# Editing a nanobody against a Pseudomonas RNase A-like domain

The target is an RNase A-like domain-containing protein from Pseudomonas.

Target sequence: MIEKHIGRTDAQLAQRLDAEPHIPAASTFPDRSTAELSAARALAANERRIEKFLAGKKEKTTIRHTFTQPVGTSLLNGRTDYLPASKVLLVLKKDQQKPMGYFLLTGFPEV

Starting nanobody, numbered sequentially along the chain: EVQLVESGGGVVQPGGSLRLSCVASRINFKPFVMAWYRQTPGNQRDWLATIYSFGVTNYADSVKGRFTVSRDNAKNTVYLQMNSLRPEDTALYYCRDLLRDYWGQGTLVTVSS

In silico complex, binder last:
Amino acid sequence: MIEKHIGRTDAQLAQRLDAEPHIPAASTFPDRSTAELSAARALAANERRIEKFLAGKKEKTTIRHTFTQPVGTSLLNGRTDYLPASKVLLVLKKDQQKPMGYFLLTGFPEV
Amino acid sequence: EVQLVESGGGVVQPGGSLRLSCVASRINFKPFVMAWYRQTPGNQRDWLATIYSFGVTNYADSVKGRFTVSRDNAKNTVYLQMNSLRPEDTALYYCRDLLRDYWGQGTLVTVSS
Repeated sequence: MIEKHIGRTDAQLAQRLDAEPHIPAASTFPDRSTAELSAARALAANERRIEKFLAGKKEKTTIRHTFTQPVGTSLLNGRTDYLPASKVLLVLKKDQQKPMGYFLLTGFPEV
Repeated sequence: EVQLVESGGGVVQPGGSLRLSCVASRINFKPFVMAWYRQTPGNQRDWLATIYSFGVTNYADSVKGRFTVSRDNAKNTVYLQMNSLRPEDTALYYCRDLLRDYWGQGTLVTVSS
């Protein structure tokens, strides 16, 4: 869920990497407004990929978008410095009961 | 500032048909995804159908097989063809840009004998 990537403190990012030592990074959007705007812009920037995904057979897809300014913060596994993240990754899952035909399974900022 | 304007509503008998139109005010009509909703008094708006830029569609179970959404990108227009109309289809019908959350003013459909 995207919620675990909203408003996390530096300590919470470090705690996540301690609990899940095999993931490559822990990241967060600063707040819900930034997360929602970033997701909406990423979806709009990937409209043909999303439409092709909906027409195809895959149940999930990943889309990415790069912004001109940071949209969040990331701590890479094995590092102690917190990096600005200007990319967003979204995972979409098909659901015909949703008006969009999908929902966001997860989403987070990336370096 | 996008304006969406629905038209084509009216009074029709049960079993009849209507075609609704939704015209977008901007000449570059590339909203990623457009949808139709309807509303009866005292209730929330119900989703009916969705159409993407290149024609991928999704329908609510309640209208599947009876309603067809289509679009003409050159005219900045989305259509809803409604067939086999029933009295329970009586409602105010809206178009919506799903990503930008713009709504039209609505067009009234009344299905009555």

All structures and binding effects described here are predicted by computation, not measured.

## CDR2 and its neighbours

The first variant changes the nanobody's tyrosine 52 to methionine, phenylalanine 54 to glutamine, asparagine 58 to histidine and leucine 98 to tryptophan. Predicted binding is much weaker than for the starting design, so the edits are dropped.

Originally, CDR2 bridges two parts of the target. Tyr52 and Phe54 lie against a helix carrying Glu51, while Tyr52 and Asn58 hydrogen-bond to the backbone of a loop running from Asp95 to Gly101. Leu98, in CDR3, rests on that loop's Pro99 and Met100. The variant has no reliable pose, so its contacts cannot be compared.

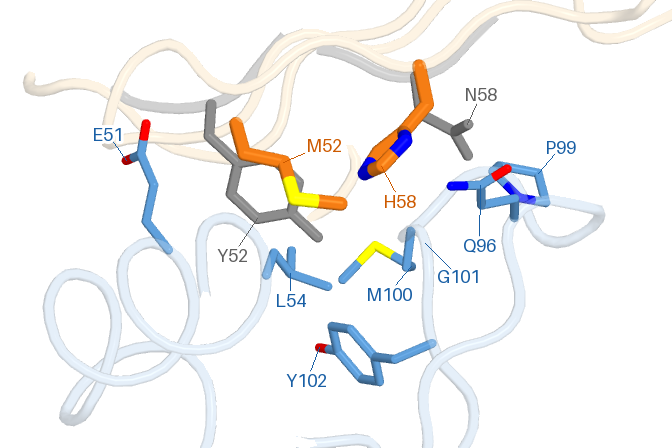
Tyrosine 52 to methionine and asparagine 58 to histidine, laid onto the earlier design's pose near target Glu51, Gln96 and Met100, with old side chains gray, new ones orange and target residues blue. Only one of the repeated predictions is pictured each time, with dashes for its possible hydrogen bonds; the description keeps to bonds found in a majority of the models.

Again from the starting design, threonine 50 to arginine, tyrosine 52 to arginine, phenylalanine 54 to tyrosine and leucine 99 to phenylalanine are predicted to impair binding severely. The original Thr50 touches the target's Pro99 and hydrogen-bonds to its backbone. Long, charged arginines may fit poorly where Thr50 and Tyr52 meet nonpolar side chains, but no dependable pose emerges to confirm this.

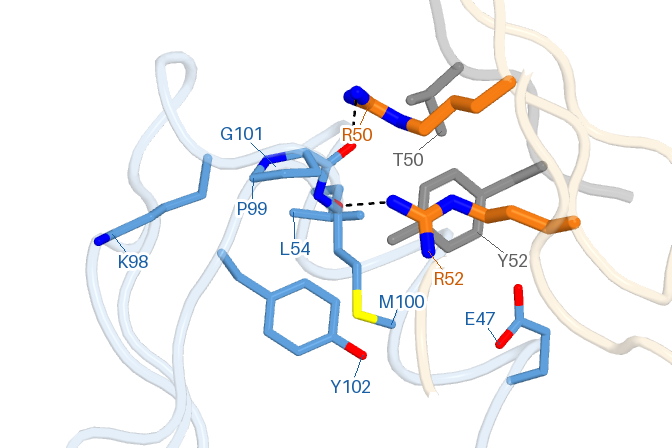
Tyrosine 52 to arginine and threonine 50 to arginine, near target Leu54, Pro99 and Met100.

With lysine 30 to histidine, threonine 50 to tryptophan, serine 53 to arginine and asparagine 58 to methionine, predicted binding is also far weaker. Lys30 only grazed the target's Glu47, and Ser53 bonded to Glu51 through its backbone. Replacing Thr50 and Asn58 removes side chains that hydrogen-bond to the target loop, a plausible cost, although the variant's placement is too uncertain to interpret.

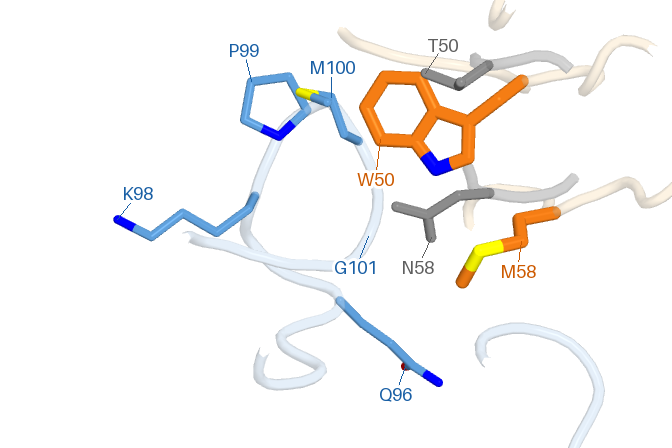
Threonine 50 to tryptophan and asparagine 58 to methionine, beside target Gln96, Lys98 and Pro99.

Phenylalanine 54 to glycine, alone, is predicted to improve binding, and this variant becomes the best design so far. The ring's contacts with target Arg48 and Glu51 disappear, but the backbone hydrogen bond to Glu51 survives. The nanobody's Phe32 shifts from target Ile50 to Glu51, Val56 reaches Ala55, and Leu99 leaves Leu43.

Glycine allows backbone angles that other residues find costly, and it may let CDR2 settle more comfortably around Glu51. A side chain that touches the target is not necessarily helping.

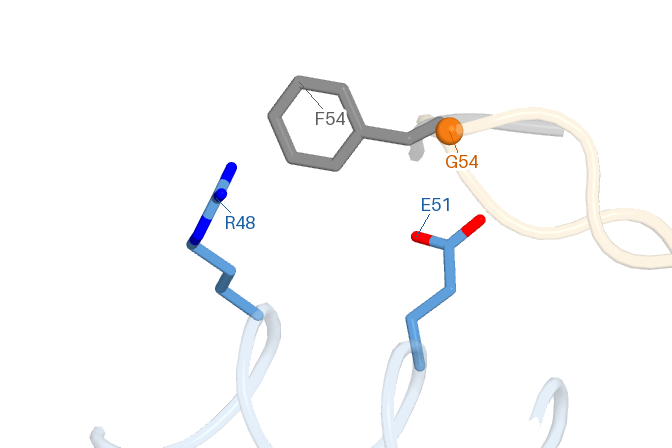
Phenylalanine 54 to glycine, beside target Arg48 and Glu51.

## The flanking CDRs and the target loop

On the Gly54 design, leucine 99 to isoleucine leaves predicted binding about the same and is not kept. This CDR3 leucine lay against target Ala44, whereas isoleucine only brushes Met100. The Ala44 contact therefore seems to contribute little.

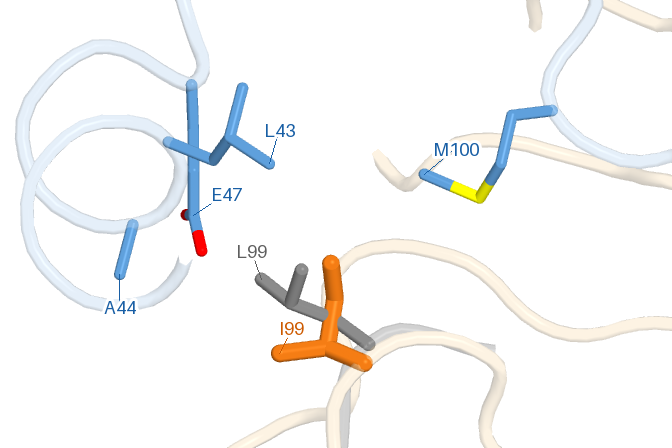
Leucine 99 to isoleucine, near target Leu43, Ala44 and Met100.

Combining phenylalanine 32 to glutamate, glycine 54 to tyrosine, asparagine 58 to methionine and leucine 99 to tyrosine makes predicted binding weaker. The tyrosines add contacts, including a hydrogen bond from Tyr54 to target Arg48. However, Glu32 in CDR1 puts a negative charge beside the target's Glu47. Met58 lies against Met100 and Gly101 but cannot reproduce asparagine's hydrogen bonds to the backbone of target Gln96 and Lys98. Repulsion and lost polar pairing could both outweigh the gains.

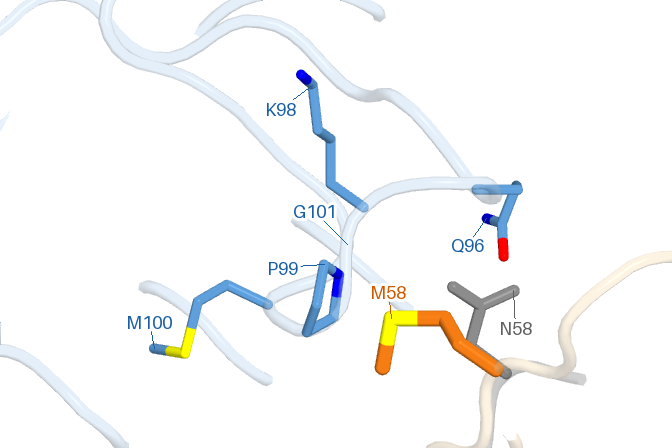
Asparagine 58 to methionine, with target Gln96, Lys98, Met100 and Gly101.

Threonine 50 to isoleucine is predicted to impair binding greatly. Isoleucine branches like threonine and touches target Pro99 and Met100, but it has no hydroxyl to bond to the Pro99 backbone. Elsewhere, the nanobody's Phe32, Val56 and Leu98 lose contact with Glu51, Ala55 and Pro99, respectively. Because this edit stands alone, it is good evidence that a small hydrogen-bonding side chain here helps seat the wider interface.

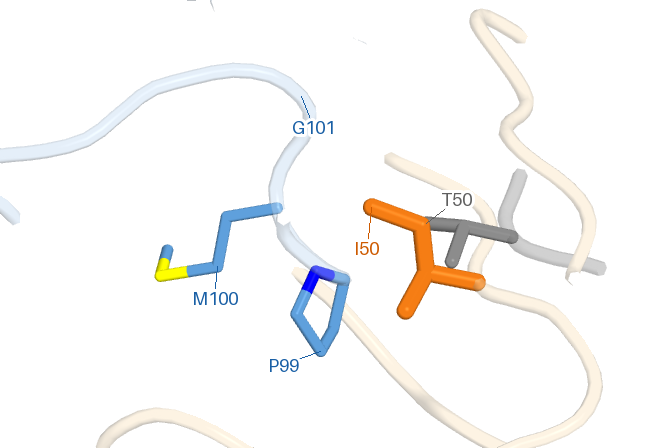
Threonine 50 to isoleucine, against target Pro99, Met100 and Gly101.

Asparagine 28 to threonine, phenylalanine 32 to tyrosine, serine 53 to glycine and leucine 99 to proline together make predicted binding much stronger. All four join Gly54 in the best design so far.

Tyr32 retains the ring's contacts with target Glu47 and Glu51, adds Arg48 and hydrogen-bonds to Glu51. Tyr52 now reaches target Ile50, while Val56 loses Ala55. The nanobody's Thr28 has no lasting target contact, and its Gly53 and Pro99 only skim the surface. Glycine and proline could act by reshaping their loops, but this variant cannot apportion the credit.

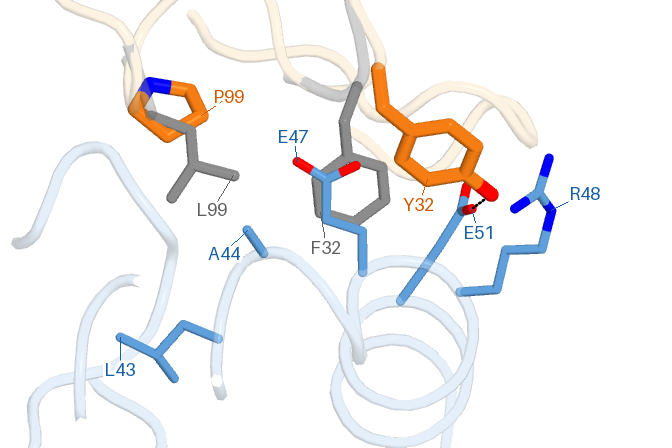
Phenylalanine 32 to tyrosine and leucine 99 to proline, near target Ala44, Glu47, Arg48 and Glu51.

## The charged face of the target helix

On this new background, valine 33 to glutamate, tyrosine 52 to histidine, glycine 53 to aspartate and asparagine 58 to histidine leave predicted binding far weaker. Asp53 brings like charge close to target Glu47, and Glu33 places a charge against the nonpolar Met100. His52 loses tyrosine's hydrogen bond to the Met100 backbone, and Tyr32 loses Arg48 and Glu51. His58 does bond to the target loop's backbone, but apparently this cannot offset a poorer fit on the helix.

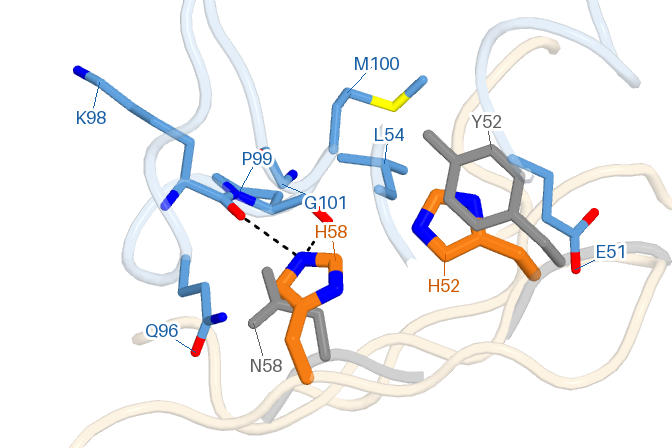
Asparagine 58 to histidine and tyrosine 52 to histidine, with target Glu51, Leu54, Gln96 and Met100.

Glycine 54 to glutamate is predicted to impair binding sharply. The new side chain forms a salt bridge with target Arg48, and the backbone bond to Glu51 remains, so the contacts alone do not explain the loss. The glutamate also lies against Glu51, which may repel it. Since glycine outperforms phenylalanine too, the simplest inference is that this position benefits from having no side chain.

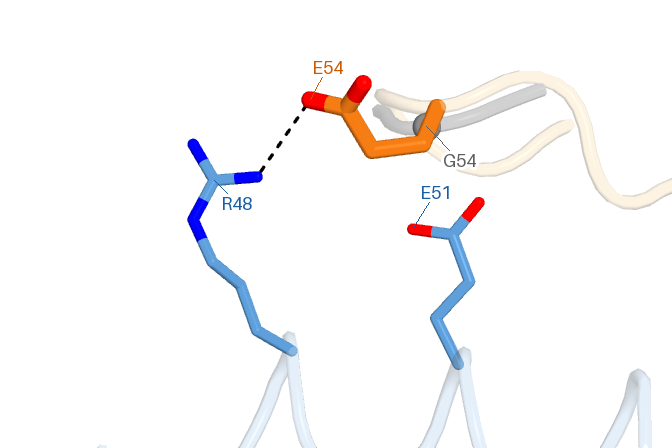
Glycine 54 to glutamate, near target Arg48 and Glu51.

## Around the target's Pro99 and Met100

Predicted binding is weaker with leucine 98 to tryptophan. Leucine touches both target Pro99 and Met100, whereas tryptophan keeps only Met100. The nanobody's Thr50 also stops resting against Pro99, although Val33 gains a contact with Glu47. The large, rigid ring probably disturbs a fit that leucine makes easily.

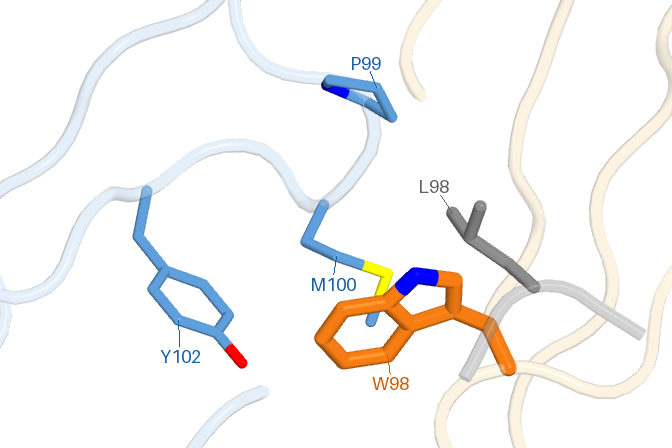
Leucine 98 to tryptophan, beside target Pro99, Met100 and Tyr102.

Tyrosine 32 to arginine, threonine 50 to isoleucine, tyrosine 52 to tryptophan and glycine 55 to alanine are predicted to impair binding heavily. Arg32 hardly reaches target Glu47 despite their opposite charges. Ala55 keeps the backbone bond to Glu51, and Trp52 spreads across the helix to target Met100 and Tyr102. Yet the side-chain hydrogen bonds from positions 50 and 52 are gone, and Leu98 loses the target loop. Ile50 is already costly alone, so the other edits are hard to judge.

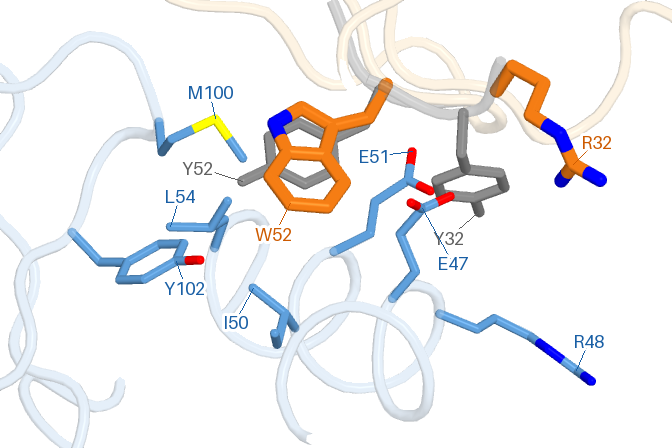
Tyrosine 52 to tryptophan and tyrosine 32 to arginine, with target Glu47, Glu51, Leu54 and Met100.

## CDR1 and the span from helix to loop

Predicted binding is weaker after proline 31 to serine, tyrosine 32 to proline, glycine 53 to serine and asparagine 58 to phenylalanine. Position 31 has no persistent target contact either way, and position 53 remains marginal. Pro32 keeps only Glu47 of the helix residues that tyrosine covered. Phe58 lies along the target loop without asparagine's hydrogen bonds. Either loss could contribute.

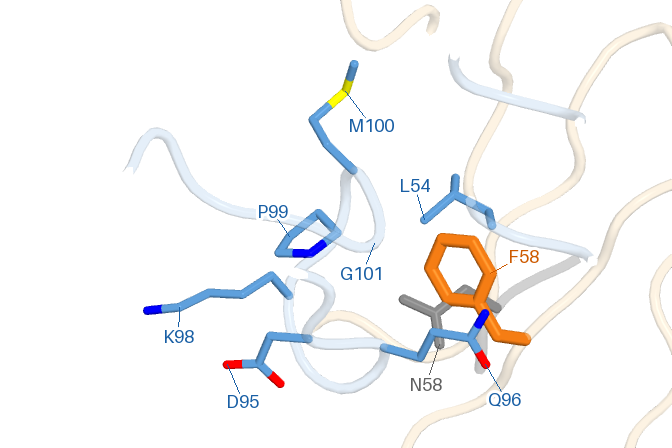
Asparagine 58 to phenylalanine, along target Gln96, Pro99, Met100 and Gly101.

A variant with tyrosine 32 to asparagine, valine 33 to threonine, glycine 53 to leucine and leucine 98 to phenylalanine has much weaker predicted binding. Thr33 gains a hydrogen bond to target Glu47, and Phe98 preserves leucine's partners. The clearest loss is at Asn32, which no longer reaches Arg48 or Glu51. Leu53 scarcely meets the target, but may restrict a backbone that glycine left free.

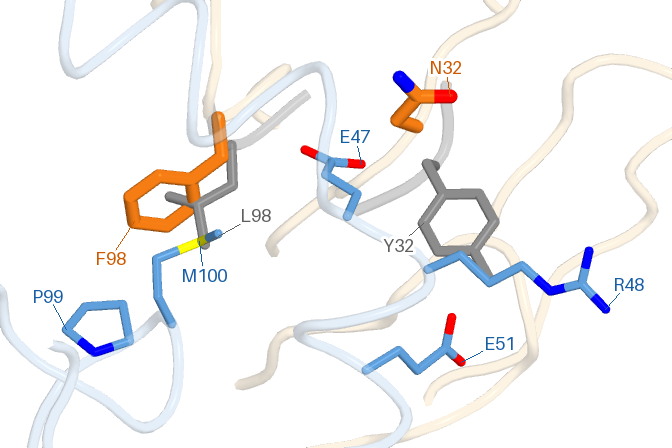
Tyrosine 32 to asparagine and leucine 98 to phenylalanine, with target Glu47, Glu51, Pro99 and Met100.

Proline 31 to isoleucine, glycine 53 to serine, asparagine 58 to phenylalanine and proline 99 to isoleucine are together predicted to impair binding. Ile31 makes no stable target contact, Ser53 bonds to target Glu47, and Ile99 reaches Ala40 and Leu43. Meanwhile, Tyr32 trades Arg48 and Glu51 for Ala44, and Phe58 again forfeits the hydrogen bonds to the loop. Contacts gained away from Glu51 seem a poor exchange.

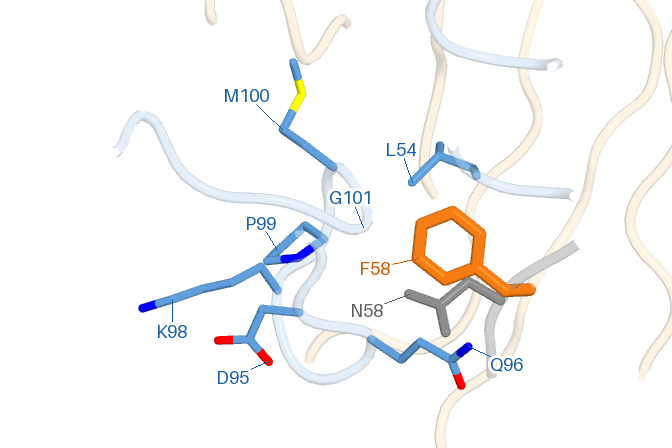
Asparagine 58 to phenylalanine, near target Gln96, Lys98, Pro99 and Met100.

With valine 33 to methionine, threonine 50 to tyrosine, valine 56 to proline and asparagine 58 to tyrosine, predicted binding is far weaker. No trustworthy pose is available, so only chemistry offers clues. Proline lacks the backbone NH with which Val56 can bond to target Glu51, and the larger residues at 33, 50 and 58 might crowd the target loop.

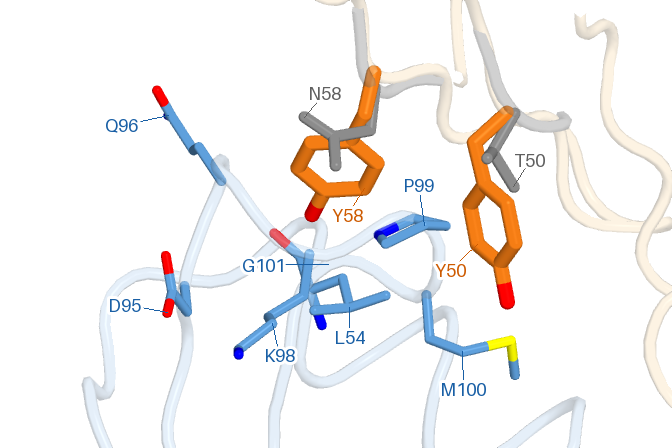
Asparagine 58 to tyrosine and threonine 50 to tyrosine, laid onto the earlier design's pose beside target Gln96, Lys98, Pro99 and Met100.

Tyrosine 32 to phenylalanine leaves predicted binding essentially unchanged, and tyrosine is retained. The ring still covers target Glu47, Arg48 and Glu51, while the hydrogen bond to Glu51 disappears. That bond thus appears dispensable, and the large gain that accompanied Tyr32 probably owes more to one or more of Thr28, Gly53 and the nanobody's Pro99.

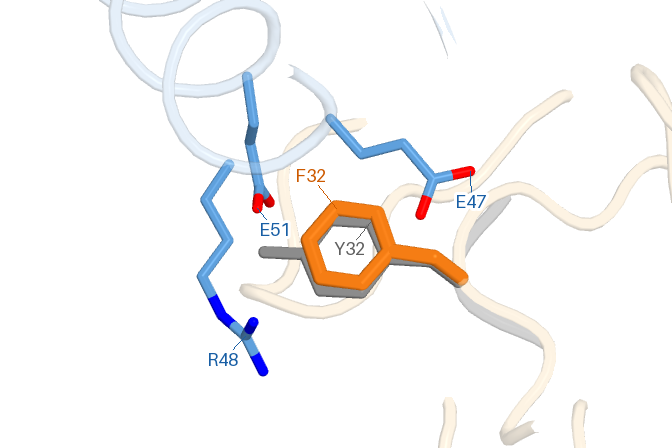
Tyrosine 32 to phenylalanine, against target Glu47, Arg48 and Glu51.

Valine 33 to isoleucine, threonine 50 to arginine, tyrosine 52 to isoleucine and leucine 98 to asparagine are predicted to impair binding severely. Arg50 and Asn98 hydrogen-bond to the target loop, but the nanobody shifts position. Ile33 and Ile52 no longer engage target Met100, and Tyr32, Gly55 and Val56 lose their hydrogen bonds to Glu51, although Gly53 gains one. The new bonds to the loop seem to come at the expense of the hold on the helix.

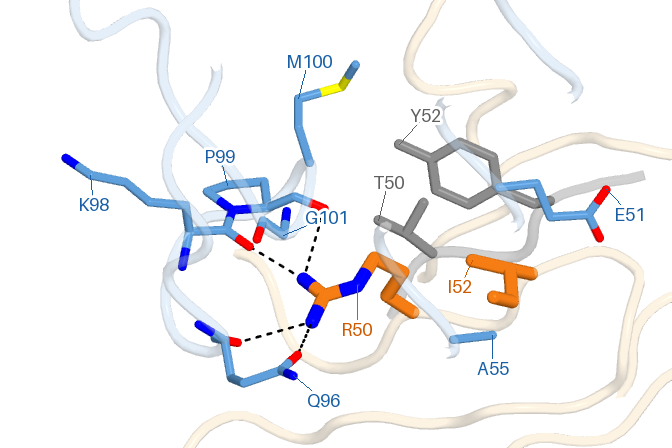
Tyrosine 52 to isoleucine and threonine 50 to arginine, with target Glu51, Gln96, Lys98 and Pro99.

## The whole interface

The best design overall carries asparagine 28 to threonine, phenylalanine 32 to tyrosine, serine 53 to glycine, phenylalanine 54 to glycine and leucine 99 to proline. Its predicted binding is much stronger than the starting nanobody's, and its interface is modelled with confidence.

Final sequence: EVQLVESGGGVVQPGGSLRLSCVASRITFKPYVMAWYRQTPGNQRDWLATIYGGGVTNYADSVKGRFTVSRDNAKNTVYLQMNSLRPEDTALYYCRDLPRDYWGQGTLVTVSS

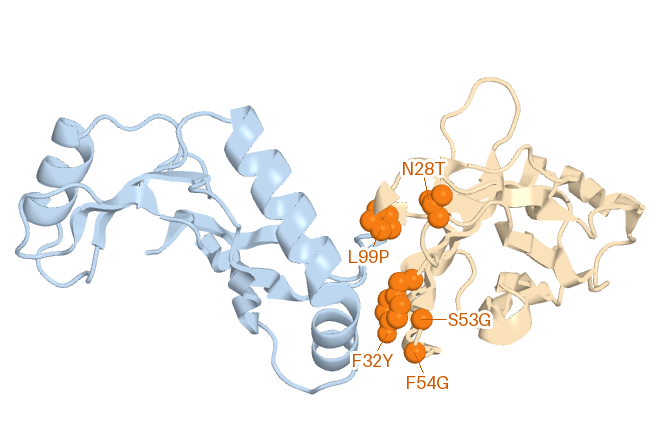
The final complex, with the target pale blue, the nanobody pale orange and side chains that differ from the start as orange spheres.

On the target helix, the predictions favor cradling Glu51 with the backbone of nanobody residues 54 to 56. Glycine is the best residue tried at 54, and Gly53 and Gly55 accompany it. An aromatic ring at 32, either tyrosine or phenylalanine, covers Glu47, Arg48 and Glu51, while the nanobody's unedited Arg100 forms a salt bridge with Glu47. Tyr52 links the two target surfaces, lying on the helix and bonding to the Met100 backbone.

On the target loop, the predictions favor compact polar side chains that pair with its backbone: Thr50 most clearly, and probably Asn58, which like Tyr52 is only ever edited alongside other positions. The nanobody's Val33, Trp47 and Leu98 supply nonpolar contact with target Pro99 and Met100, and its Asp61 bonds to Gln97.

The predictions argue against losing the hydroxyl at 50, putting tryptophan at 98 or restoring a side chain at 54, even for a salt bridge. More tentatively, they disfavor acidic residues near target Glu47 and Glu51, and any added contact that pulls the nanobody away from Glu51.